# Mutations at the interface of a minibinder and a YbjN domain protein

The target was a YbjN domain-containing protein from Cytophagales, with the sequence: MNRKKLENIESLLQELSVELHGQYTEYSDDTVILTVPVDKDETEFQSVKGYVVDKEPGKQVVILTGTVCTLHDHPSVDYLDLLKRNYQMVYCKLTITDEDYLEVEAATYYNYATADEVEAMIKEVATRTYELKKEFK

The starting minibinder, 69 residues long, had the sequence: NPSSSKKALIEDVVFSYLAKLDAKNGKLSPKEFSKLALKVIPEIMEKYGDKDLTEEEVEEAIDEILKEQ

Predicted structure:
């Protein structure tokens, strides 16, 4: 794990969690958890997992994910509809893991992204994940 | 031993619900909060769980997450 690179992004993510009225948790050596409110009254929260992938020296990719559900519980899901929903997203994409779990993911090169862009990514991942969890409940 | 995706789902459920619980009960000591979190596992399972999650798995995740905080 590149703990030094994660430490650089941790400062930004911790700052953004405060601005979003959320919580920041160092969950493991390579992963942080941002848990942010998703409603106006700040009574509902959604966790967003953050980690970094090193592509090249000085070119880190920040990945933010939300986990929705296992698709094994939803055998009638319309995969074409899920794919079409990606057209509506700004930073996010709906992904399906090798284990058939539905996730919401956003990624950007940390060196090129602004704080405002990363904040928008967190909000979109959280909001989309939360709404999808309600839909597939 | 849960899969990577299943572990991510368990973590999501626990972190999301614990934040809600903390916001609602923000004056509790860490020890009091831990006791409350363990008592509401059935509610967590009903509201956020799916068929692949067990109460035991959620309990273990709560213990691990609160120990690290």
């Amino acid at each position: 794990m590149n703990r030094k690179k994660l430490e650089n992004i941790e400062s930004l993510l911790q700052e953004l969690s405060v601005e979003l009225h959320g919580q920041y948790t160092e969950y493991s050596d390579d992963t942080v958890i941002l848990t942010v409110p998703v409603d106006k009254d700040e009574t509902e929260f959604q966790s967003v997992k953050g980690y970094v992938v090193d592509k090249e020296p000085g070119k880190q990719v920040v990945i933010l994910t939300g986990t929705v559900c296992t698709l094994h519980d939803h055998p009638s899901v319309d995969y074409l509809d899920l794919l079409k929903r990606n057209y509506q997203m700004v930073y996010c994409k709906l992904t399906i893991t090798d284990e058939d779990y539905l996730e919401v993911e956003a990624a950007t090169y940390y060196n090129y992204a602004t704080a405002d862009e990363v904040e928008a990514m967190i909000k979109e991942v959280a909001t989309r994940t939360y709404e999808l969890k309600k839909e597939f409940k | 031993n849960p899969s990577s995706s299943k572990k991510a789902l368990i973590e999501d459920v626990v972190f999301s619900y614990l934040a809600k619980l903390d916001a609602k009960n923000g004056k509790l000591s860490p020890k009091e909060f831990s006791k409350l979190a363990l008592k509401v596992i059935p509610e967590i399972m009903e509201k956020y769980g799916d068929k692949d999650l067990t109460e035991e798995e959620v309990e273990e995740a709560i213990d691990e997450i609160l120990k690290e905080q």

The site lay mainly on the target's β-strands, with binder helix 1 resting against them. Binder F15 covered target T25, Y27 and I33, binder A19 and A23 met target F45, and binder L9 leaned on target T67 and Y101. Among the polar contacts, binder D12 made hydrogen bonds to target Q46 and S47 and a salt bridge to target K133, while binder K20 paired with target E44.

Nothing was measured: the complexes were predicted, and effects on binding were inferred from computed assessments of their interfaces. Each mutant was made from, and compared with, the best design so far, called the working design. Below, residues belong to the binder unless marked as the target's.

## Helix 1 and the amino terminus

The mutation A8Q was predicted to be helpful and entered the working design. Like the alanine before it, this helix 1 glutamine only grazed target K49 and T67, so its own contacts did not explain the gain. The binder shifted, however, forming hydrogen bonds from K6, S16 and K27 to target Y101, F45 and H21, respectively, and giving up bonds from S3 and S5 to target T97 and E99.

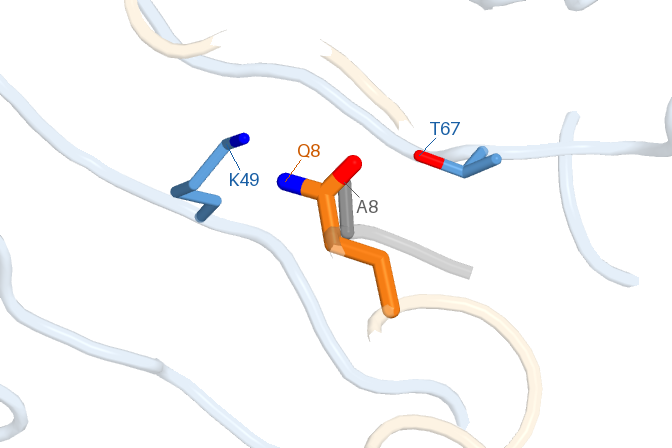
A8Q beside target K49 and T67, with the old side chain in gray, the new one in orange and target residues in blue. Here and below, any dashes link polar atoms that lie close in one sampled model; the text goes by what most predictions agree on, which may be fewer bonds.

Together, N1K, P2S and A19E were predicted to be very harmful. No reliable binding arrangement emerged. The two terminal residues had scarcely reached the target, whereas A19 had sat against target T35 and F45. A larger, charged glutamate may have fitted poorly beside that aromatic ring, although its effect was not isolated.

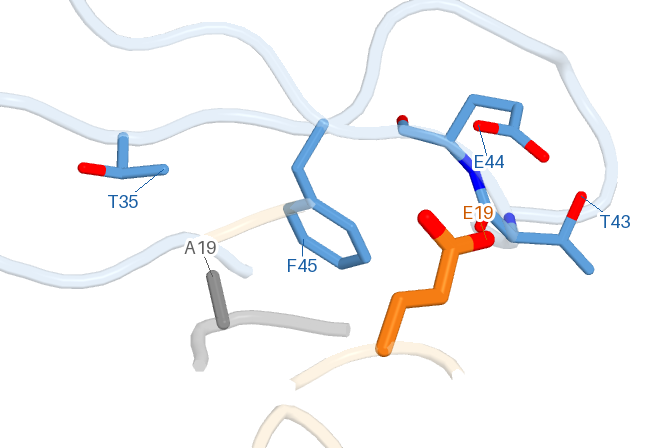
A19E, overlaid on the working design's pose, near target T35, T43, E44 and F45.

## Helices 1 and 2 across the target strands

Pairing N1M with L38S was predicted to do great harm, and the binder could not be placed with confidence. N1 had only brushed target Y51, but L38, in helix 2, had rested on target Y27. The loss of bulk beside that ring seemed the likelier cause.

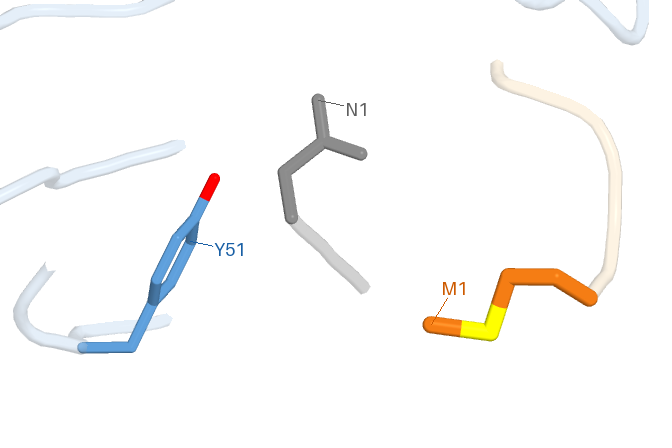
N1M, overlaid on the working design's pose, near target Y51.

The mutant carrying N1V, L9Y and K27S was predicted to be strongly harmful. Tyrosine kept the leucine's contacts with target T67, C69 and Y101 and added target V68, while V1 made no lasting contact. Shortening loop residue K27 removed its hydrogen bonds to the backbone of target H21 and G22. The binder moved, and L28 and F33 lost hold of target Q23. Extra packing at one end evidently did not offset losses at the other.

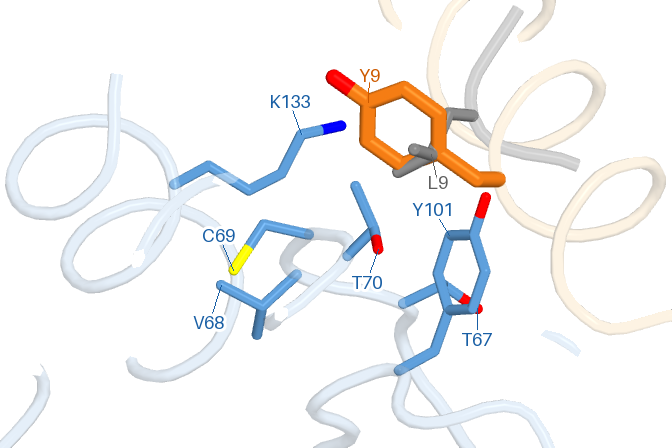
L9Y among target T67, V68, C69 and Y101.

## Helix 2 and target residues 23 to 25

On its own, F33Y was predicted to be highly harmful. The helix 2 phenylalanine had lain against target Q23, and adding just a hydroxyl left no dependable model of the complex. That group may have lacked room or a hydrogen-bonding partner, but there were no new contacts to show which.

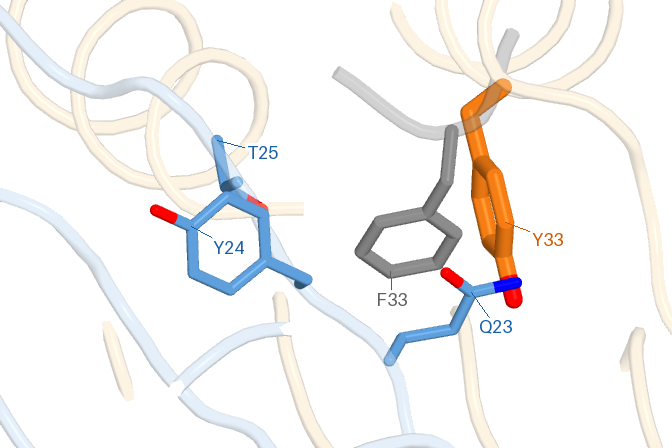
F33Y, overlaid on the working design's pose, beside target Q23, Y24 and T25.

K6S with P30N was predicted to help, and both mutations were carried forward. In helix 2, N30 preserved the proline's packing against target Y24 and added a hydrogen bond to its backbone, something a proline side chain cannot do. Loop position 6 lost its backbone bond to target Y101, but Q8 now settled against target T67 and Y101 and hydrogen-bonded to the threonine. Either region could have supplied the benefit.

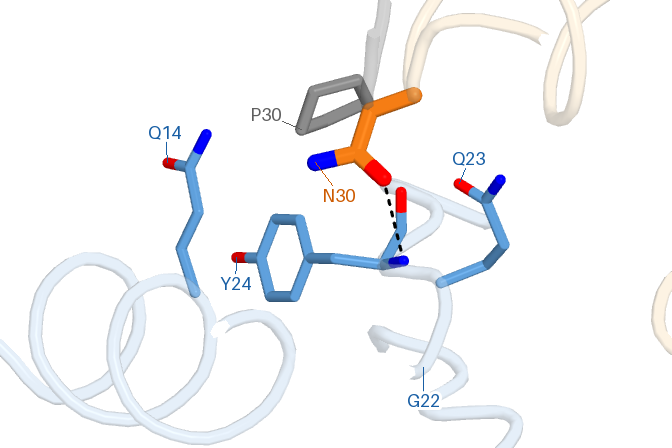
P30N near target Q14, G22, Q23 and Y24.

Severe harm was predicted for S34K, which yielded no trustworthy pose. The small helix 2 serine had nestled against target T25, hydrogen-bonding to it and to the backbone of target Y24. Lysine was probably too long for such a close approach to the strand.

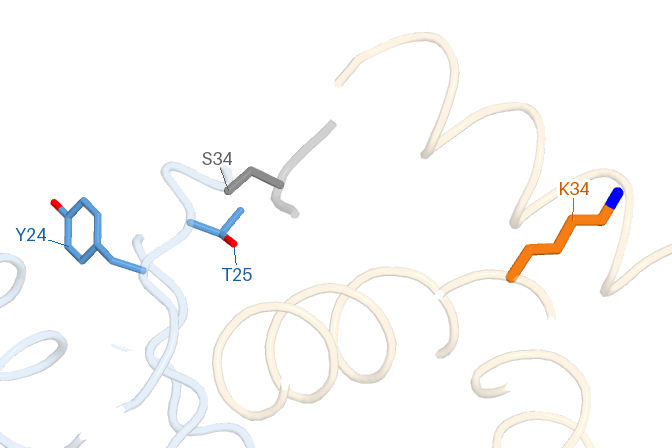
S34K, overlaid on the working design's pose, beside target Y24 and T25.

## The central patch at target T25, Y27 and I33

The combination of Q8H, F15L and S34Y was predicted to be very harmful. Q8 had hydrogen-bonded to target T67 and E103, whereas histidine bonded to target K49. L15 still reached target I33 but lost the phenylalanine's contacts with target T25 and Y27. Y34 traded the serine's hydrogen bonds for one to the backbone of target E26. With all three sites altered, no single mutation could be blamed.

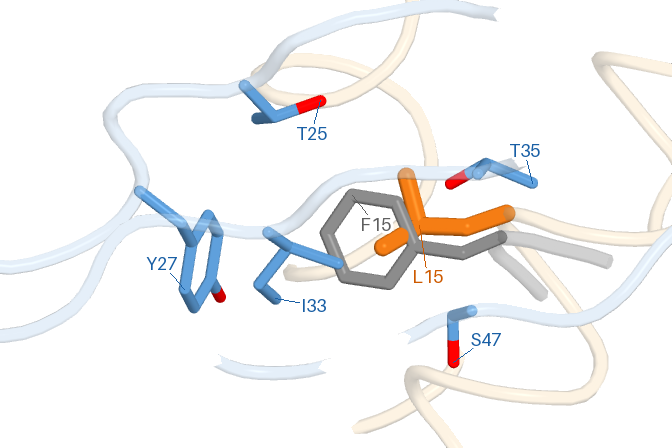
F15L facing target T25, Y27 and I33.

F15H and L28Y were jointly predicted to be harmful. Histidine hydrogen-bonded to target T25 and touched target I33 and T35, but no longer met target Y27, and S34 lost its own bond to target T25. Loop position 28 kept its backbone bond to target Q23, which suggested that the smaller, more polar ring at position 15 was the main cost.

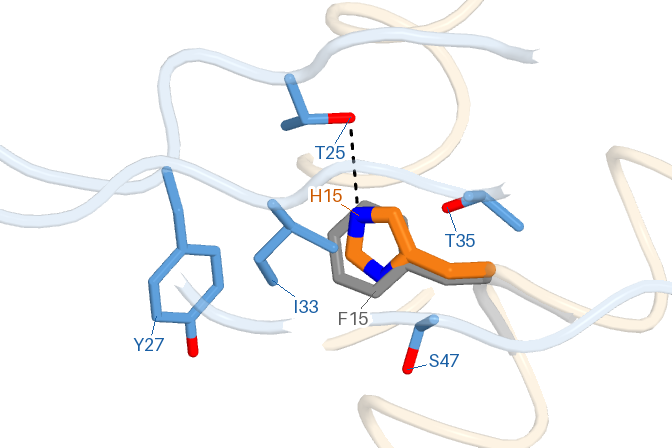
F15H among target T25, Y27, I33 and T35.

Harm was also predicted when K7M, F15M and S16G were combined. Position 7 lost only a marginal contact with target Y27. M15 lay against target T25, I33 and S47 but missed target Y27, and glycine lacked the hydroxyl with which S16 had bonded to the backbone of target S47. Glycine may also have loosened helix 1.

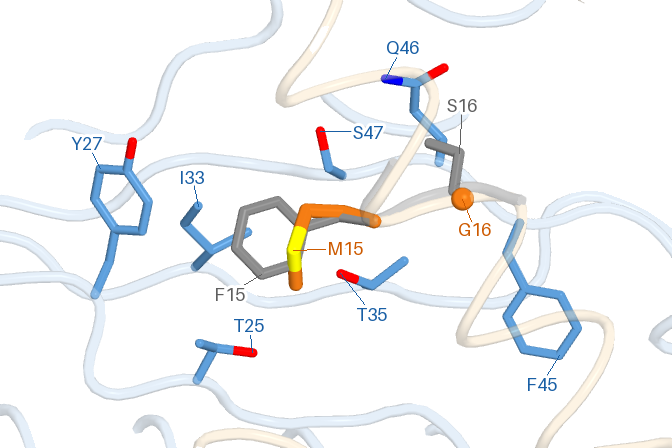
F15M and S16G near target T25, Y27, I33, F45 and S47.

## The flanks at target Y24 and Y101

The single mutation N30Y was predicted to be severely harmful. Asparagine had both touched target Y24 and bonded to its backbone, but tyrosine found no stable partner. The binder shifted, breaking the bonds from L28 to target Q23 and from S34 to target Y24. Since proline and asparagine had both been accommodated, the large ring probably did not fit.

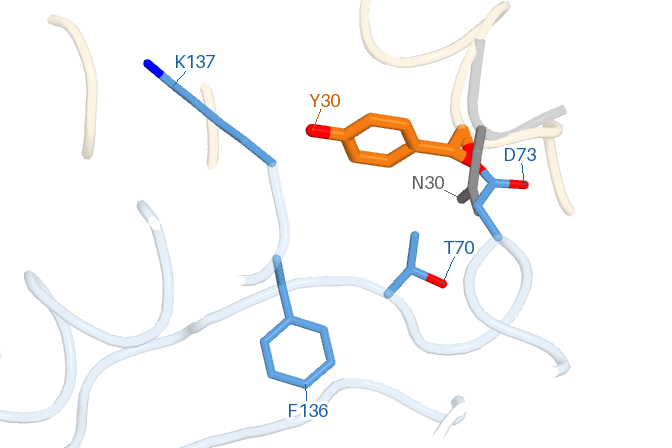
N30Y, with the earlier binder overlaid on the mutant's pose and target T70, D73, F136 and K137 drawn.

A mutant with S5M, Q8Y and F33D was predicted to be harmful. M5 added packing against target C69, T70 and Y101, and Y8 stayed on target T67 but lost the glutamine's bond to target E103. Aspartate hardly reached target Q23, where the F33 ring had rested. L9, S16 and L28 also lost interactions, and these scattered losses apparently outweighed the new packing.

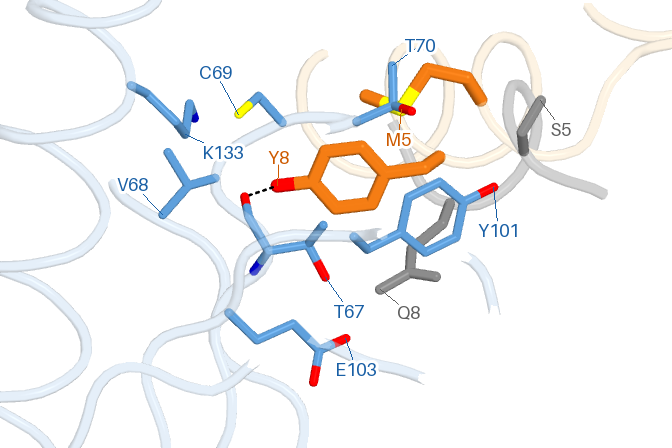
Q8Y and S5M near target T67, C69, T70, Y101 and E103.

## Both helices along target residues 23 to 27

F15M alone was predicted to be harmful. Methionine retained target T25 and I33 but not target Y27, and helix 2 contacts from N30, S34 and L38 to target Y24 and T25 were lost despite new polar contacts elsewhere. This mutant isolated position 15, suggesting that the rigid phenyl ring both covered the patch and helped to seat the neighbouring helix.

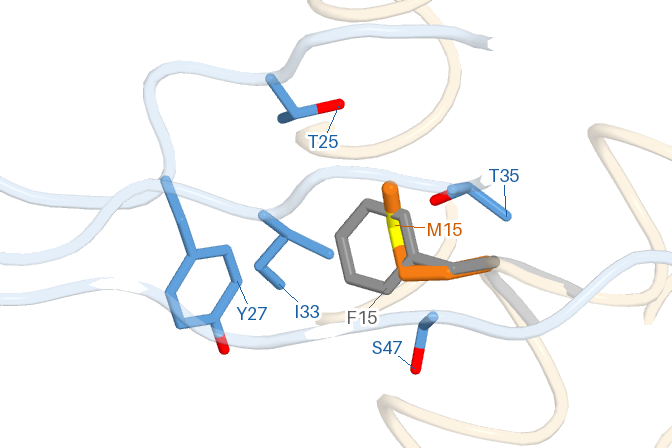
F15M facing target T25, Y27 and I33.

L38R was predicted to be harmless, though it offered no gain and was not kept. Leucine's packing against target T25 and Y27 gave way to a hydrogen bond with the backbone of target E26, while I41 came to rest on target Y27. Read alongside the mutant containing L38S, this suggested that position 38 needed size more than a strictly hydrophobic side chain.

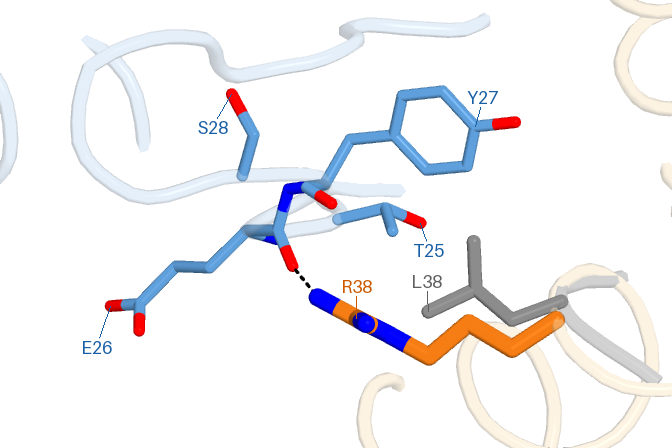
L38R beside target T25, E26, Y27 and S28.

For S34H, the predicted effect was harmful. Histidine lay against target T25 and E26 and bonded to the latter's backbone, but the serine's hydrogen bonds were gone and L38 came away from target T25 and Y27. As with lysine and tyrosine, extra bulk here probably disturbed the fit of helix 2.

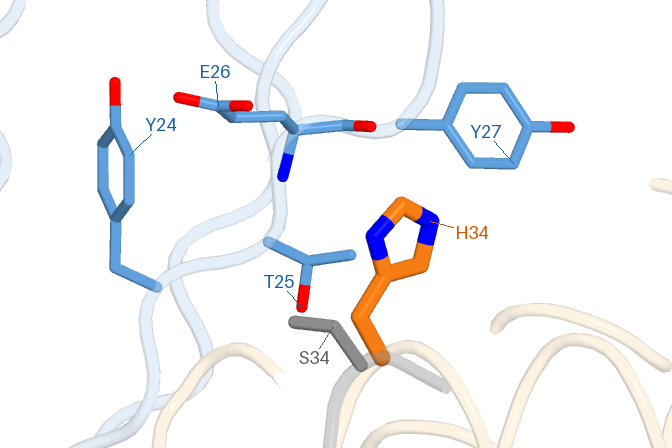
S34H along target Y24, T25, E26 and Y27.

The pair S4E and D22N was predicted to be harmless but no improvement, so the working design stood. Position 4 remained at the fringe of target Y101. N22 gave up the aspartate's hydrogen bond to target Q23, and the backbone bond from L28 to that residue also disappeared, implying that both were dispensable in this setting.

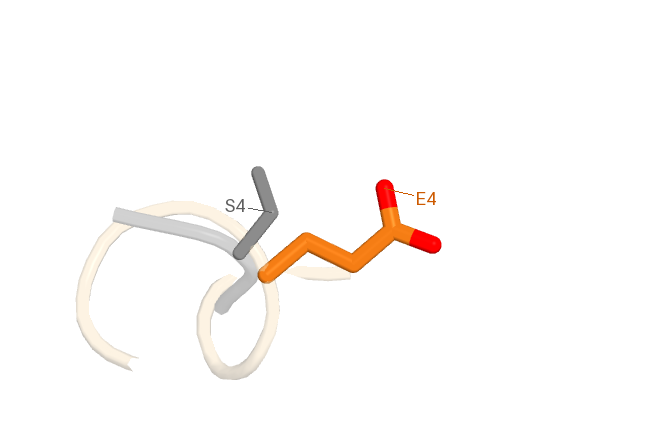
S4E, with no target residue near enough to be drawn.

## Target F45, Y27 and D73

S16N, L38F and D52K together were predicted to be helpful and were adopted. N16 kept the hydrogen bond to the backbone of target S47 and added packing against target F45 and Q46. F38 covered target T25 and Y27 as leucine had. In a loop, K52 formed a salt bridge with target D73, whereas the like-charged aspartate had made no lasting contact. Meanwhile, F15 lost target Y27 and S34 lost its bond to target Y24. Added packing and charge pairing were both plausible benefits, but their shares could not be separated.

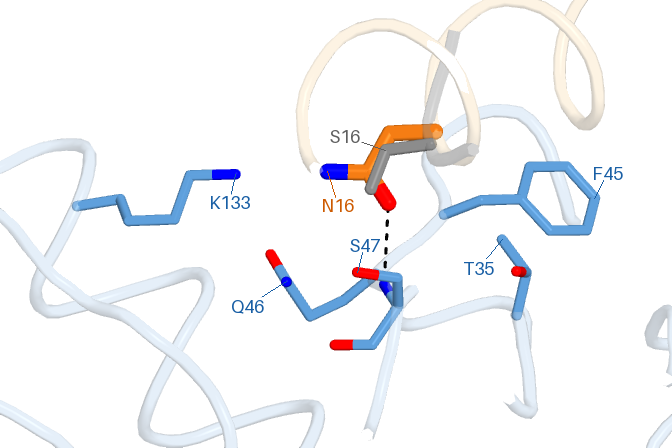
S16N near target T35, F45, Q46, S47 and K133.

## The interface as a whole

This last mutant was the best overall, with a confidently modelled interface and a large predicted improvement over the start. It carried K6S, A8Q, S16N, P30N, L38F and D52K, giving the sequence: NPSSSSKQLIEDVVFNYLAKLDAKNGKLSNKEFSKLAFKVIPEIMEKYGDKKLTEEEVEEAIDEILKEQ

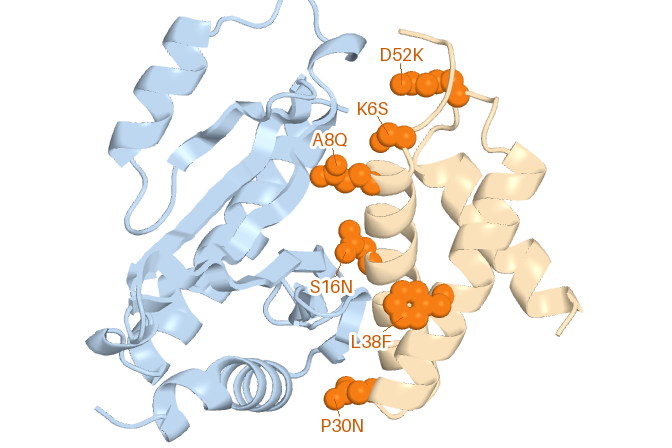
The final complex, with the target in pale blue, the binder in pale orange and side chains that differ from the start as orange spheres.

On helix 1, the predictions favored phenylalanine at position 15 over target T25 and I33, glutamine at 8 for target T67 and E103, and asparagine at 16 beside target F45 to S47. They were also consistent with keeping leucine at 9 and a small residue at 19. E11, D12 and K20 supplied polar contacts, although none was varied.

On helix 2, they favored compact hydrogen-bonding residues, asparagine at 30 and serine at 34, against target Y24 and T25, with phenylalanine at 33 and a large side chain at 38. At the edges, the preferred design had K27 reaching the backbone of target H21 and G22, K52 opposite target D73, and E55 and E56 opposite target K137.

The clearest changes to avoid, each predicted to be harmful alone, were methionine at 15, tyrosine at 30 or 33, and lysine or histidine at 34. Glycine at 16, glutamate at 19 and serine at 38 were also suspect, but were tried only alongside other mutations.